The surface this binder covers belongs to a sortase from Anaerolineae and consists of a helical stretch, neighbouring strands and the loops beside them. The binder is a 65-residue minibinder that faces it with its second and third helices and the loop joining them.

Target sequence: MNNQSIFAFCIRICISTALAVTTSFFFLYVSRADNPQAQAGYPTRVTIPTIGLDQKIQPVGIIPVIVDGNTYFTWDVLDNHVGWHNRSALLGQTGNTVLSGHSNVKGRVFYNLYKLHIGDEITIMSGEQSYRYRITQKLLVQEKGASIETRIKNAQWIAPSEDERITLVTCAQPGATHRLIVVAHPVLTIY

Starting binder: MTEKEREKMGKKAEKLAKKNPNNKLAFYLLIIGKILYNPAFGDFSEKELKEMEKLYKKYVKEVEK

Predicted starting complex, target first:
Amino acid sequence: MNNQSIFAFCIRICISTALAVTTSFFFLYVSRADNPQAQAGYPTRVTIPTIGLDQKIQPVGIIPVIVDGNTYFTWDVLDNHVGWHNRSALLGQTGNTVLSGHSNVKGRVFYNLYKLHIGDEITIMSGEQSYRYRITQKLLVQEKGASIETRIKNAQWIAPSEDERITLVTCAQPGATHRLIVVAHPVLTIY
Amino acid sequence: MTEKEREKMGKKAEKLAKKNPNNKLAFYLLIIGKILYNPAFGDFSEKELKEMEKLYKKYVKEVEK
Repeated sequence: MNNQSIFAFCIRICISTALAVTTSFFFLYVSRADNPQAQAGYPTRVTIPTIGLDQKIQPVGIIPVIVDGNTYFTWDVLDNHVGWHNRSALLGQTGNTVLSGHSNVKGRVFYNLYKLHIGDEITIMSGEQSYRYRITQKLLVQEKGASIETRIKNAQWIAPSEDERITLVTCAQPGATHRLIVVAHPVLTIY
Repeated sequence: MTEKEREKMGKKAEKLAKKNPNNKLAFYLLIIGKILYNPAFGDFSEKELKEMEKLYKKYVKEVEK
């Protein structure tokens, strides 16, 4: 039995297996680290069974727009997905998580939002984690053509809150003078 | 108006609202402070933001009476 040959063979096997394990671990680590949407409470999908809504959520930021020669900053609204205001609260913590969508243009992801009633349930996924909410308020607020005081008052619904809530808001263009606002609060799952 | 000046206005509005919890003008100041400190929480034009600065000054005077 050649001890030197057996020794060299064992070393080659150990080196090969160590490289394979470290390479696989590196790929797993790199893959997880490159997915910011895996953060706890980051909204990824919304479902509302009573209106058949099932939509992916993507983050939206603030964009500059020019309207009649005026520049202002506004939240972007996705054509074919629900948008999460990327500076609004994460799910499962104190604060207002704000979701937007079109009601009557583009993909119209929120076209049936007007059919919701107080007490209806909304489920929001963060990856595989489920967060359940119940609608507590439904408001139609004036936007275009409203006084500055009315527009200030209406901004409270998408502003930061001191309680845990979610807010769904429509962006209705063109011809819309109003926004639909739906506020929901966490469902207590403890019996 | 600078970002630092907006932050100062927002903090003052919060203080006045806490001190005057049933005052309707103090409530409007709180919302204006949130808009001016974080202007992205409303789709407001530069013209409207300038008008909010005027309203802020007016309402501060009325609440502080």

The structures here are computed, and every verdict on binding comes from a predicted interface score, with nothing measured. All substitutions are in the binder. Each variant is made from the running best and compared with it.

What does Pro39→Val/Phe41→Ile do in the connecting loop? The modelled interface deteriorates sharply, and the variant cannot be placed reliably on the target. Phe41 rests on the target's Pro160 in the starting design, while Pro39 has no consistent partner. Replacing a rigid proline and adding a side chain that branches next to the backbone could each reshape the loop.

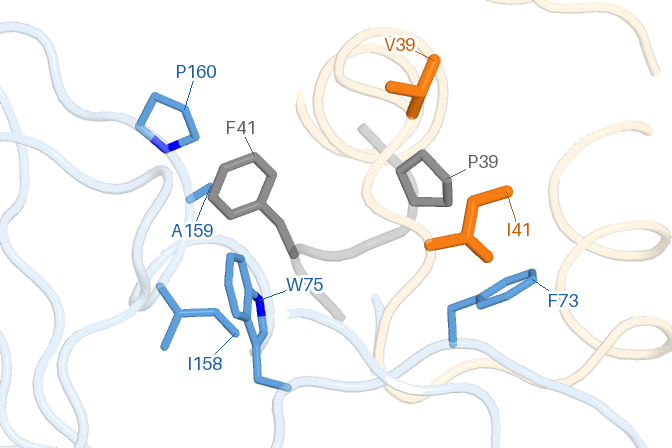
Pro39→Val/Phe41→Ile is laid onto the earlier pose near the target's Phe73 and Pro160, with old side chains gray, new ones orange and target residues blue. Only one of the repeated predictions is pictured each time, with dashes for its possible hydrogen bonds; the description keeps to bonds found in a majority of the models.

How does Ser45→Val/Leu55→Tyr fare? It is far inferior by the score, with no dependable bound position. Loop residue Ser45 had lain against the target's Tyr72, and Leu55, in the third helix, against its Ile148. Both replacements are bulkier, so crowding at either site is plausible.

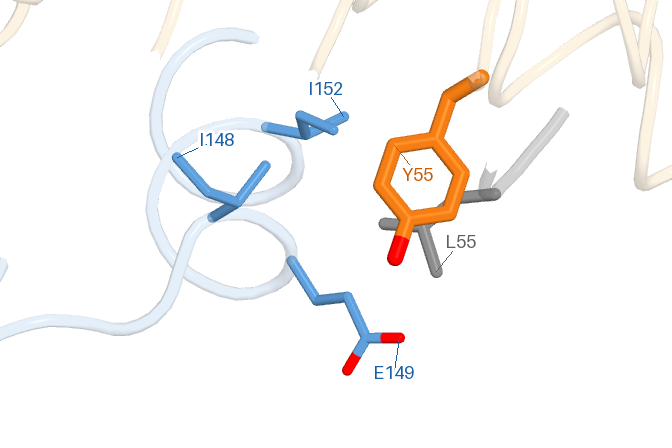
Leu55→Tyr is shown with the target's Ile148, Glu149 and Ile152.

What happens with Phe41→Leu? The modelled interface improves, and this variant becomes the running best. Residue 41 moves from the target's Pro160 to its Ile158 and Ala159, which may suit a flexible aliphatic side chain better than a flat ring. The surrounding loop adjusts too: Pro39 meets the target's Phe73, Ala40 meets its Thr74, and the Gly42 backbone hydrogen-bonds to its Arg151. The binder's Phe44 gives up the target's Ile148 and Ala155.

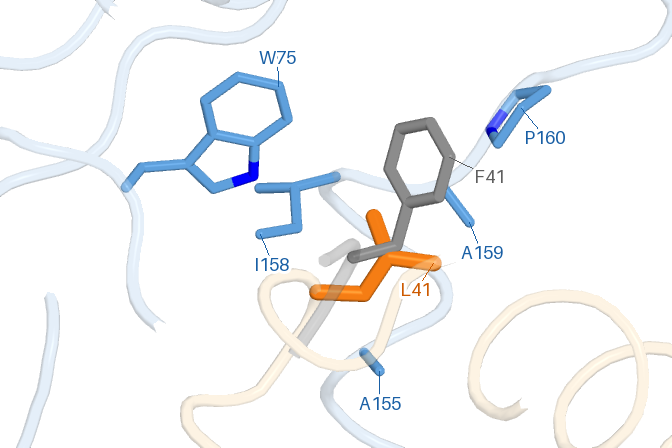
Phe41→Leu is shown beside the target's Ile158, Ala159 and Pro160.

Where does Phe27→Thr/Ile35→Val/Ser45→Ala/Leu55→Val lead? The variant is much inferior by the score, and its placement is uncertain. On the target, Phe27 had covered Gln156, Ile35 had met Ile152 and Ala155, Ser45 had met Tyr72, and Leu55 had grazed Ile152. Every replacement is smaller, so the combined loss of surface may be responsible.

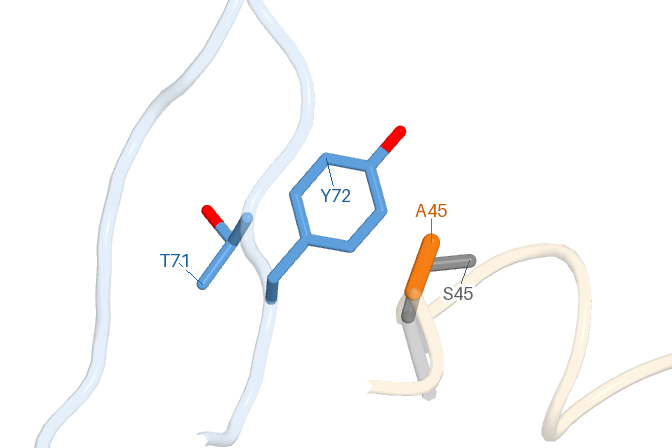
Ser45→Ala is shown next to the target's Thr71 and Tyr72.

What comes of Phe27→Tyr/Ile31→Leu/Lys34→Arg/Phe44→Leu? The modelled interface deteriorates greatly, leaving no trustworthy arrangement to inspect. Phe27, Ile31 and Phe44 had together covered the target's Arg151, Ile152 and Gln156, while Lys34 hydrogen-bonded to the backbone of its Pro160. Each substitution is chemically conservative, but similar chemistry need not preserve shape, and their effects cannot be separated here.

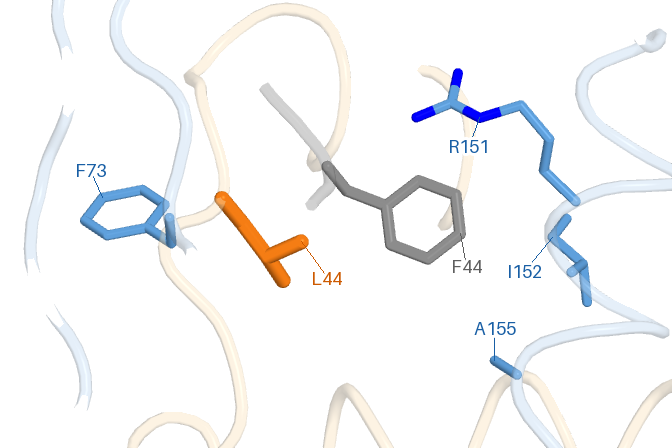
Phe44→Leu is laid onto the earlier pose among the target's Phe73, Arg151, Ile152 and Ala155.

And Phe27→Asn/Ile31→Leu, both in the second helix? This pair is inferior by the score. Leu31 keeps the target's Ile152 and Gln156 and adds its Lys153, but Asn27 no longer holds Gln156 or any other target residue consistently. Exchanging a broad ring for a short polar group is the likelier cost, though neither change is tested alone.

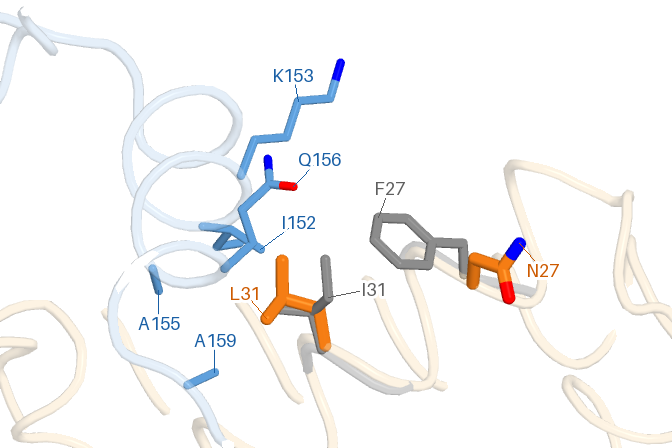
Phe27→Asn/Ile31→Leu is shown near the target's Ile152, Lys153 and Gln156, with the old binder laid onto the new pose.

How does the design respond to Phe27→Leu/Tyr28→His/Lys34→Met/Asn38→Thr? It is far inferior by the score and has no well-defined docking position. Previously Phe27 lay on the target's Gln156, Tyr28 spanned its Glu149, Ile152 and Lys153, and Asn38 brushed its Ile62 and Trp75. Both large aromatic side chains are lost, and methionine cannot supply the hydrogen bond from Lys34 to the target's Pro160 backbone. Any of these could contribute.

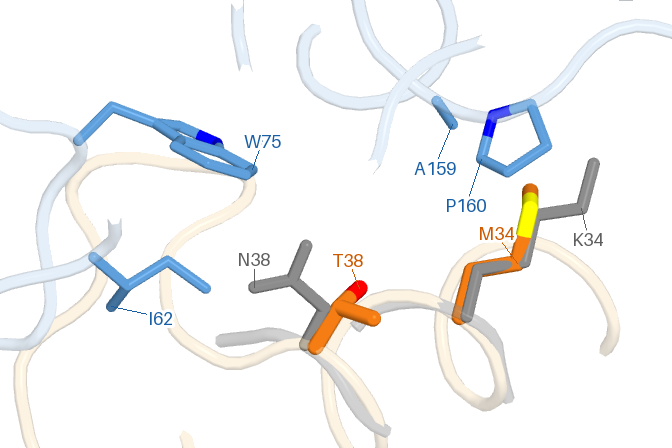
Lys34→Met/Asn38→Thr is laid onto the earlier pose near the target's Ile62, Trp75 and Pro160.

What is the effect of Asp43→Glu/Met52→Lys? A large deterioration of the modelled interface follows, with no reliable placement. Loop residue Asp43 had hydrogen-bonded to the target's Thr74 and formed a salt bridge with its Arg179, close to its like-charged Glu143. A longer acid could upset that geometry. In the third helix, lysine brings a charge to where Met52 met the target's nonpolar Ile148 and Ile152.

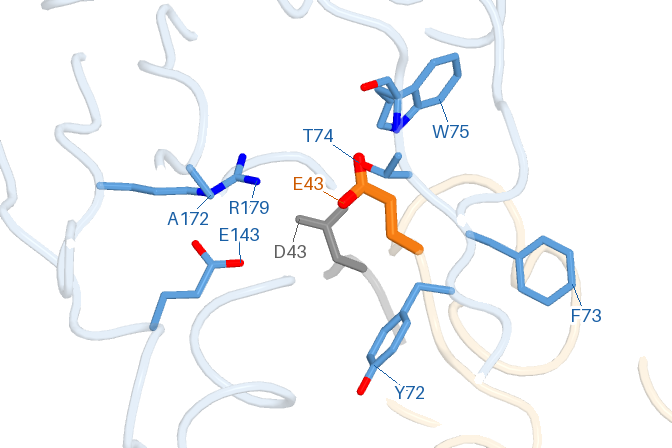
Asp43→Glu is laid onto the earlier pose near the target's Thr74, Glu143 and Arg179.

What does Met52→Asn do by itself? Again the variant is far inferior by the score, and where it sits is unclear. Asparagine is shorter and more polar than methionine, and is poorly suited to covering the target's Ile148 and Ile152. This single substitution suggests that position 52 needs a hydrophobic side chain, which would also fit the result with lysine.

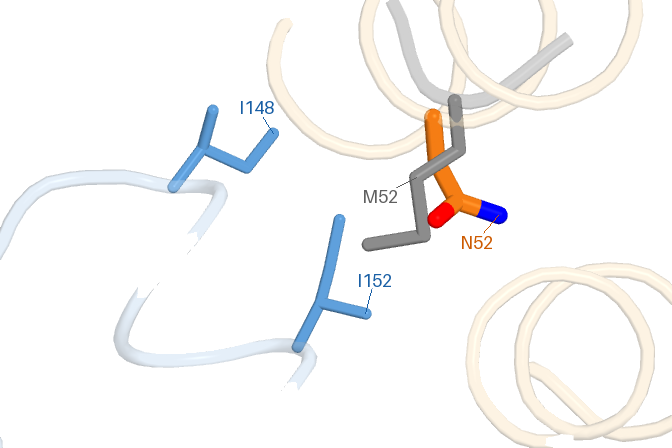
Met52→Asn is laid onto the earlier pose facing the target's Ile148 and Ile152.

How does Pro39→Gly/Ala40→Gly turn out? The modelled interface deteriorates markedly. Pro39 had touched the target's Phe73, and Ala40 its Ile62, Thr74 and Trp75, whereas neither glycine keeps a regular partner. Farther along, the binder's Asp43, Phe44 and Glu46 lose close packing with the target's Thr74, Ile152 and Thr71, respectively. Adjacent glycines probably loosen the whole loop as well as removing nonpolar surface.

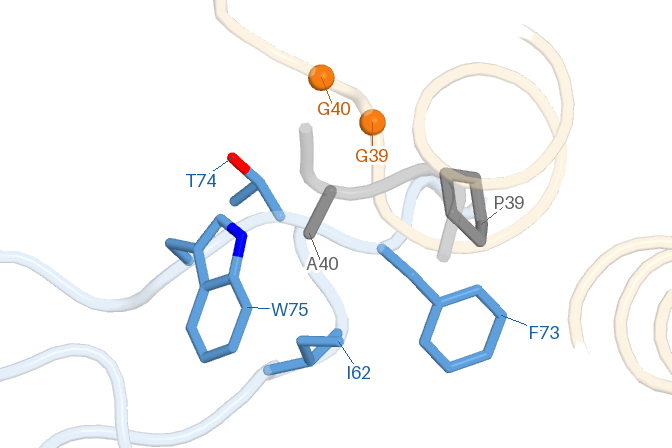
Pro39→Gly/Ala40→Gly is shown with the target's Ile62, Phe73, Thr74 and Trp75.

What about Phe44→Met/Glu48→Arg? By the score it is greatly inferior, and no convincing complex emerges. Phe44 had leaned on the target's Arg151 and Ile152, while Glu48, in the third helix, touched its Ile148 and formed a salt bridge with Arg151. Reversing that charge should turn attraction into repulsion, although losing the ring at position 44 may also matter.

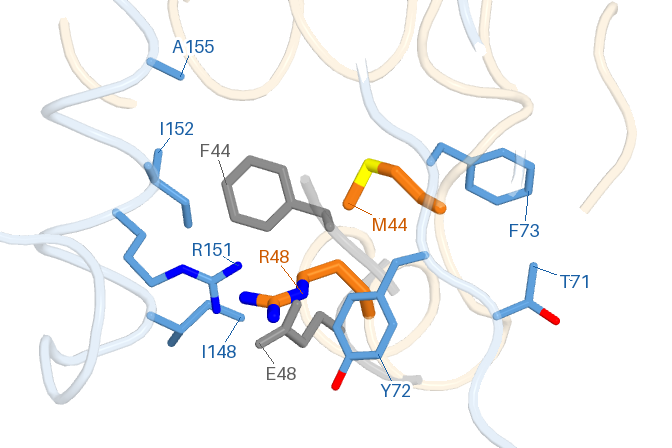
Phe44→Met/Glu48→Arg is laid onto the earlier pose around the target's Ile148, Arg151 and Ile152.

What follows from Ile31→Leu/Glu48→Asp? The modelled interface improves greatly, and both substitutions pass into the running best. Leu31 again adds the target's Lys153 to its contacts with Ile152 and Gln156. Asp48 retains the target's Ile148 and the salt bridge to its Arg151, while the binder's Glu46 stops leaning on the target's Thr71.

These modest contact changes do not explain so large a gain. Leucine generally favors helices, and a shorter acid may hold the salt bridge with less freedom, but the credit belongs to the pair. Since Leu31 also appeared with Asn27, the result adds to the suspicion that losing Phe27 hurt that earlier variant.

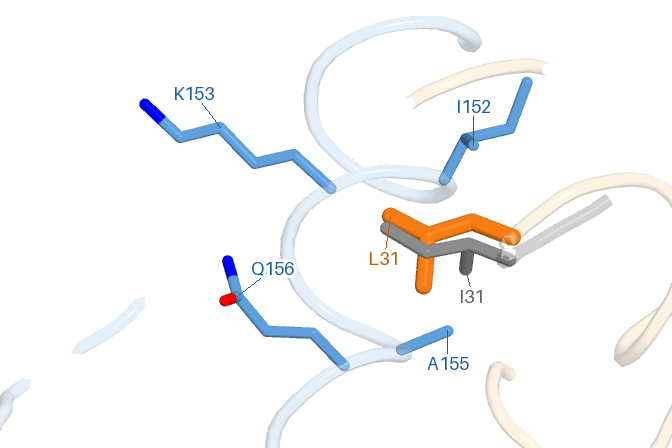
Ile31→Leu is shown against the target's Ile152, Lys153 and Gln156.

How does Asp48→Glu/Leu55→Lys compare? It is inferior by the score. Glu48 has the same target partners as Asp48, namely Ile148 and Arg151. Lys55 forms a salt bridge with the target's Glu149, where leucine only skimmed Ile148, Glu149 and Ile152. The outcome fits a preference for aspartate at 48, but lysine may carry a cost despite its new ion pair.

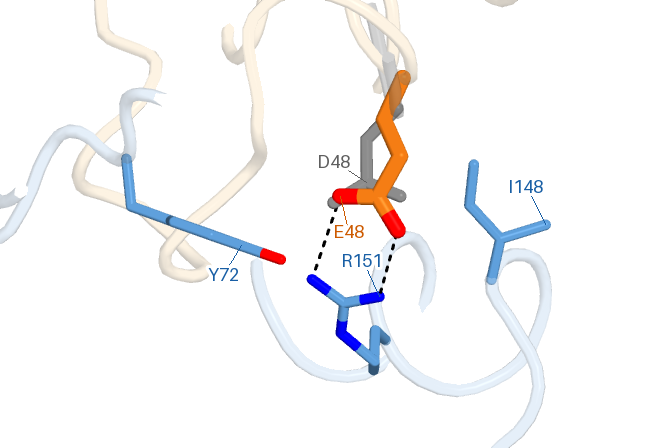
Asp48→Glu is shown with the target's Tyr72, Ile148 and Arg151.

What does Ala40→Ile bring to the loop? The modelled interface deteriorates steeply. Ile40 keeps the target's Ile62 and Trp75, reaches its Arg87 and gains a backbone hydrogen bond to Trp75. However, it leaves the target's Thr74, and neighbouring Leu41 loses the target's Ile158. The larger side chain seems to shift the loop out of its fit, outweighing the added contacts.

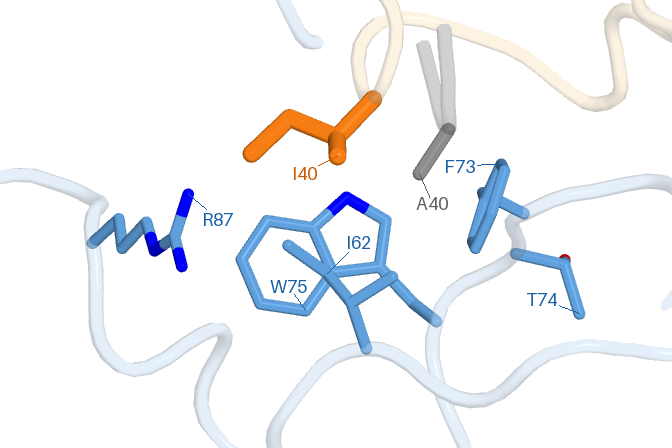
Ala40→Ile is shown among the target's Ile62, Thr74, Trp75 and Arg87.

What is the result of Ala40→Leu/Ser45→Phe? The variant is inferior by the score. Leu40 retains only the target's Ile62, while Phe45 extends from its Tyr72 to its Val67 and Asn70. The backbones of the binder's Asp43 and Phe44 now pair with that of the target's Phe73, and Phe44 reaches its Ala155, but the Asp43 backbone bond to its Arg151 disappears. The loop appears to settle differently, consistent with limited room at position 40, though Phe45 may share the responsibility.

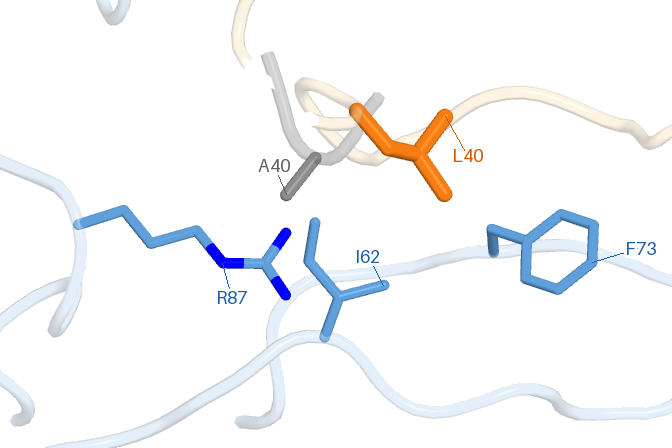
Ala40→Leu is shown near the target's Ile62, Phe73 and Arg87, with the old binder laid onto the new pose.

What does Tyr28→Phe do in the second helix? The score is essentially unchanged, so the running best stays. In the running best Tyr28 meets only the target's Glu149, whereas Phe28 also touches its Ile152 and Lys153. The hydroxyl appears dispensable, and the wider contact brings no clear predicted benefit.

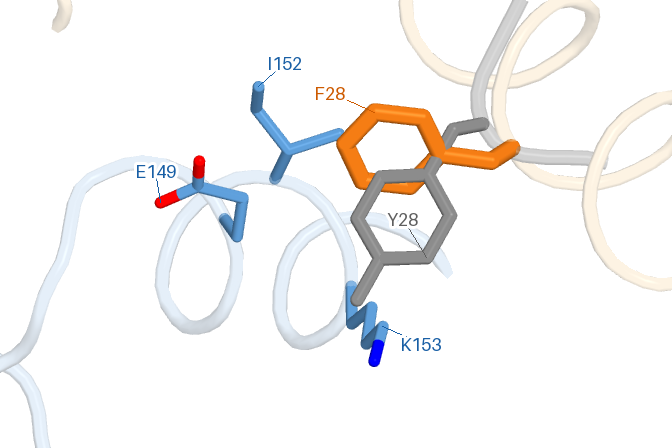
Tyr28→Phe is shown with the target's Glu149, Ile152 and Lys153.

How does Tyr28→Phe/Tyr37→Lys/Met52→Ile/Glu62→Lys perform? It is superior by the score, and all four substitutions are carried forward. Phe28 makes the same contacts as it did alone. Ile52 meets the target's Ile148 and Ile152, where Met52 had by now kept only Ile152. Lys37 brushes the target's Arg87, replacing a tyrosine with no regular partner, and the binder's position 62 has no lasting target contact before or after. Fuller hydrophobic coverage by Ile52 is a plausible cause, but no variant isolates it.

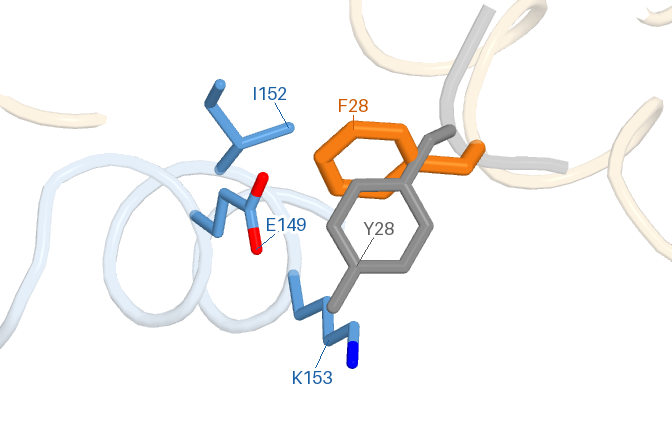
Tyr28→Phe is shown in this combined variant beside the target's Glu149, Ile152 and Lys153.

This last variant is the best overall. It is far superior to the start by the score, and its interface is predicted with confidence. It carries Tyr28→Phe/Ile31→Leu/Tyr37→Lys/Phe41→Leu/Glu48→Asp/Met52→Ile/Glu62→Lys.

Final binder: MTEKEREKMGKKAEKLAKKNPNNKLAFFLLLIGKILKNPALGDFSEKDLKEIEKLYKKYVKKVEK

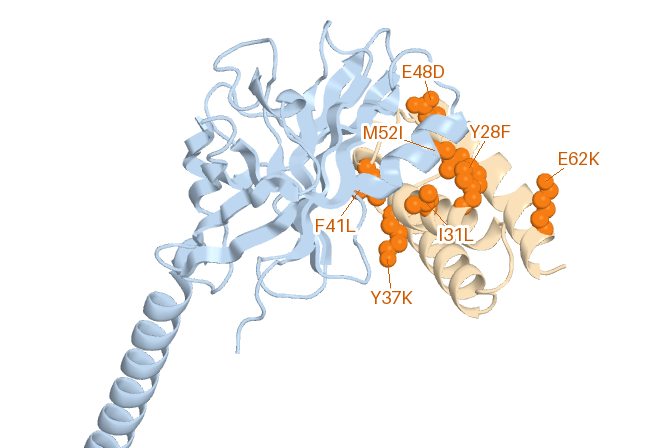
The final complex is shown with the target pale blue, the binder pale orange and side chains that differ from the start as orange spheres.

The predictions favor a hydrophobic cover over the target's Ile148 and Ile152, supplied by the binder's Phe28, Leu31, Ile32, Ile35, Phe44 and Ile52. Position 28 accepts phenylalanine or tyrosine, position 52 appears to need a nonpolar side chain, and Phe27 seems worth keeping against the target's Gln156. The target's Arg151 is best met by an acid at binder position 48, with aspartate in the highest-scoring designs, and by hydrogen bonds from the loop backbone.

In that loop, the predictions favor Pro39 and a small Ala40 against the target's strands, Leu41 against its Ile158 and Ala159, and Asp43 hydrogen-bonded to its Thr74. They argue against bulk at binder position 40, paired glycines at 39 and 40, and polar residues at 52. On weaker evidence from combined substitutions, they also discourage a positive charge at 48 and the loss of the rings at 27 and 44.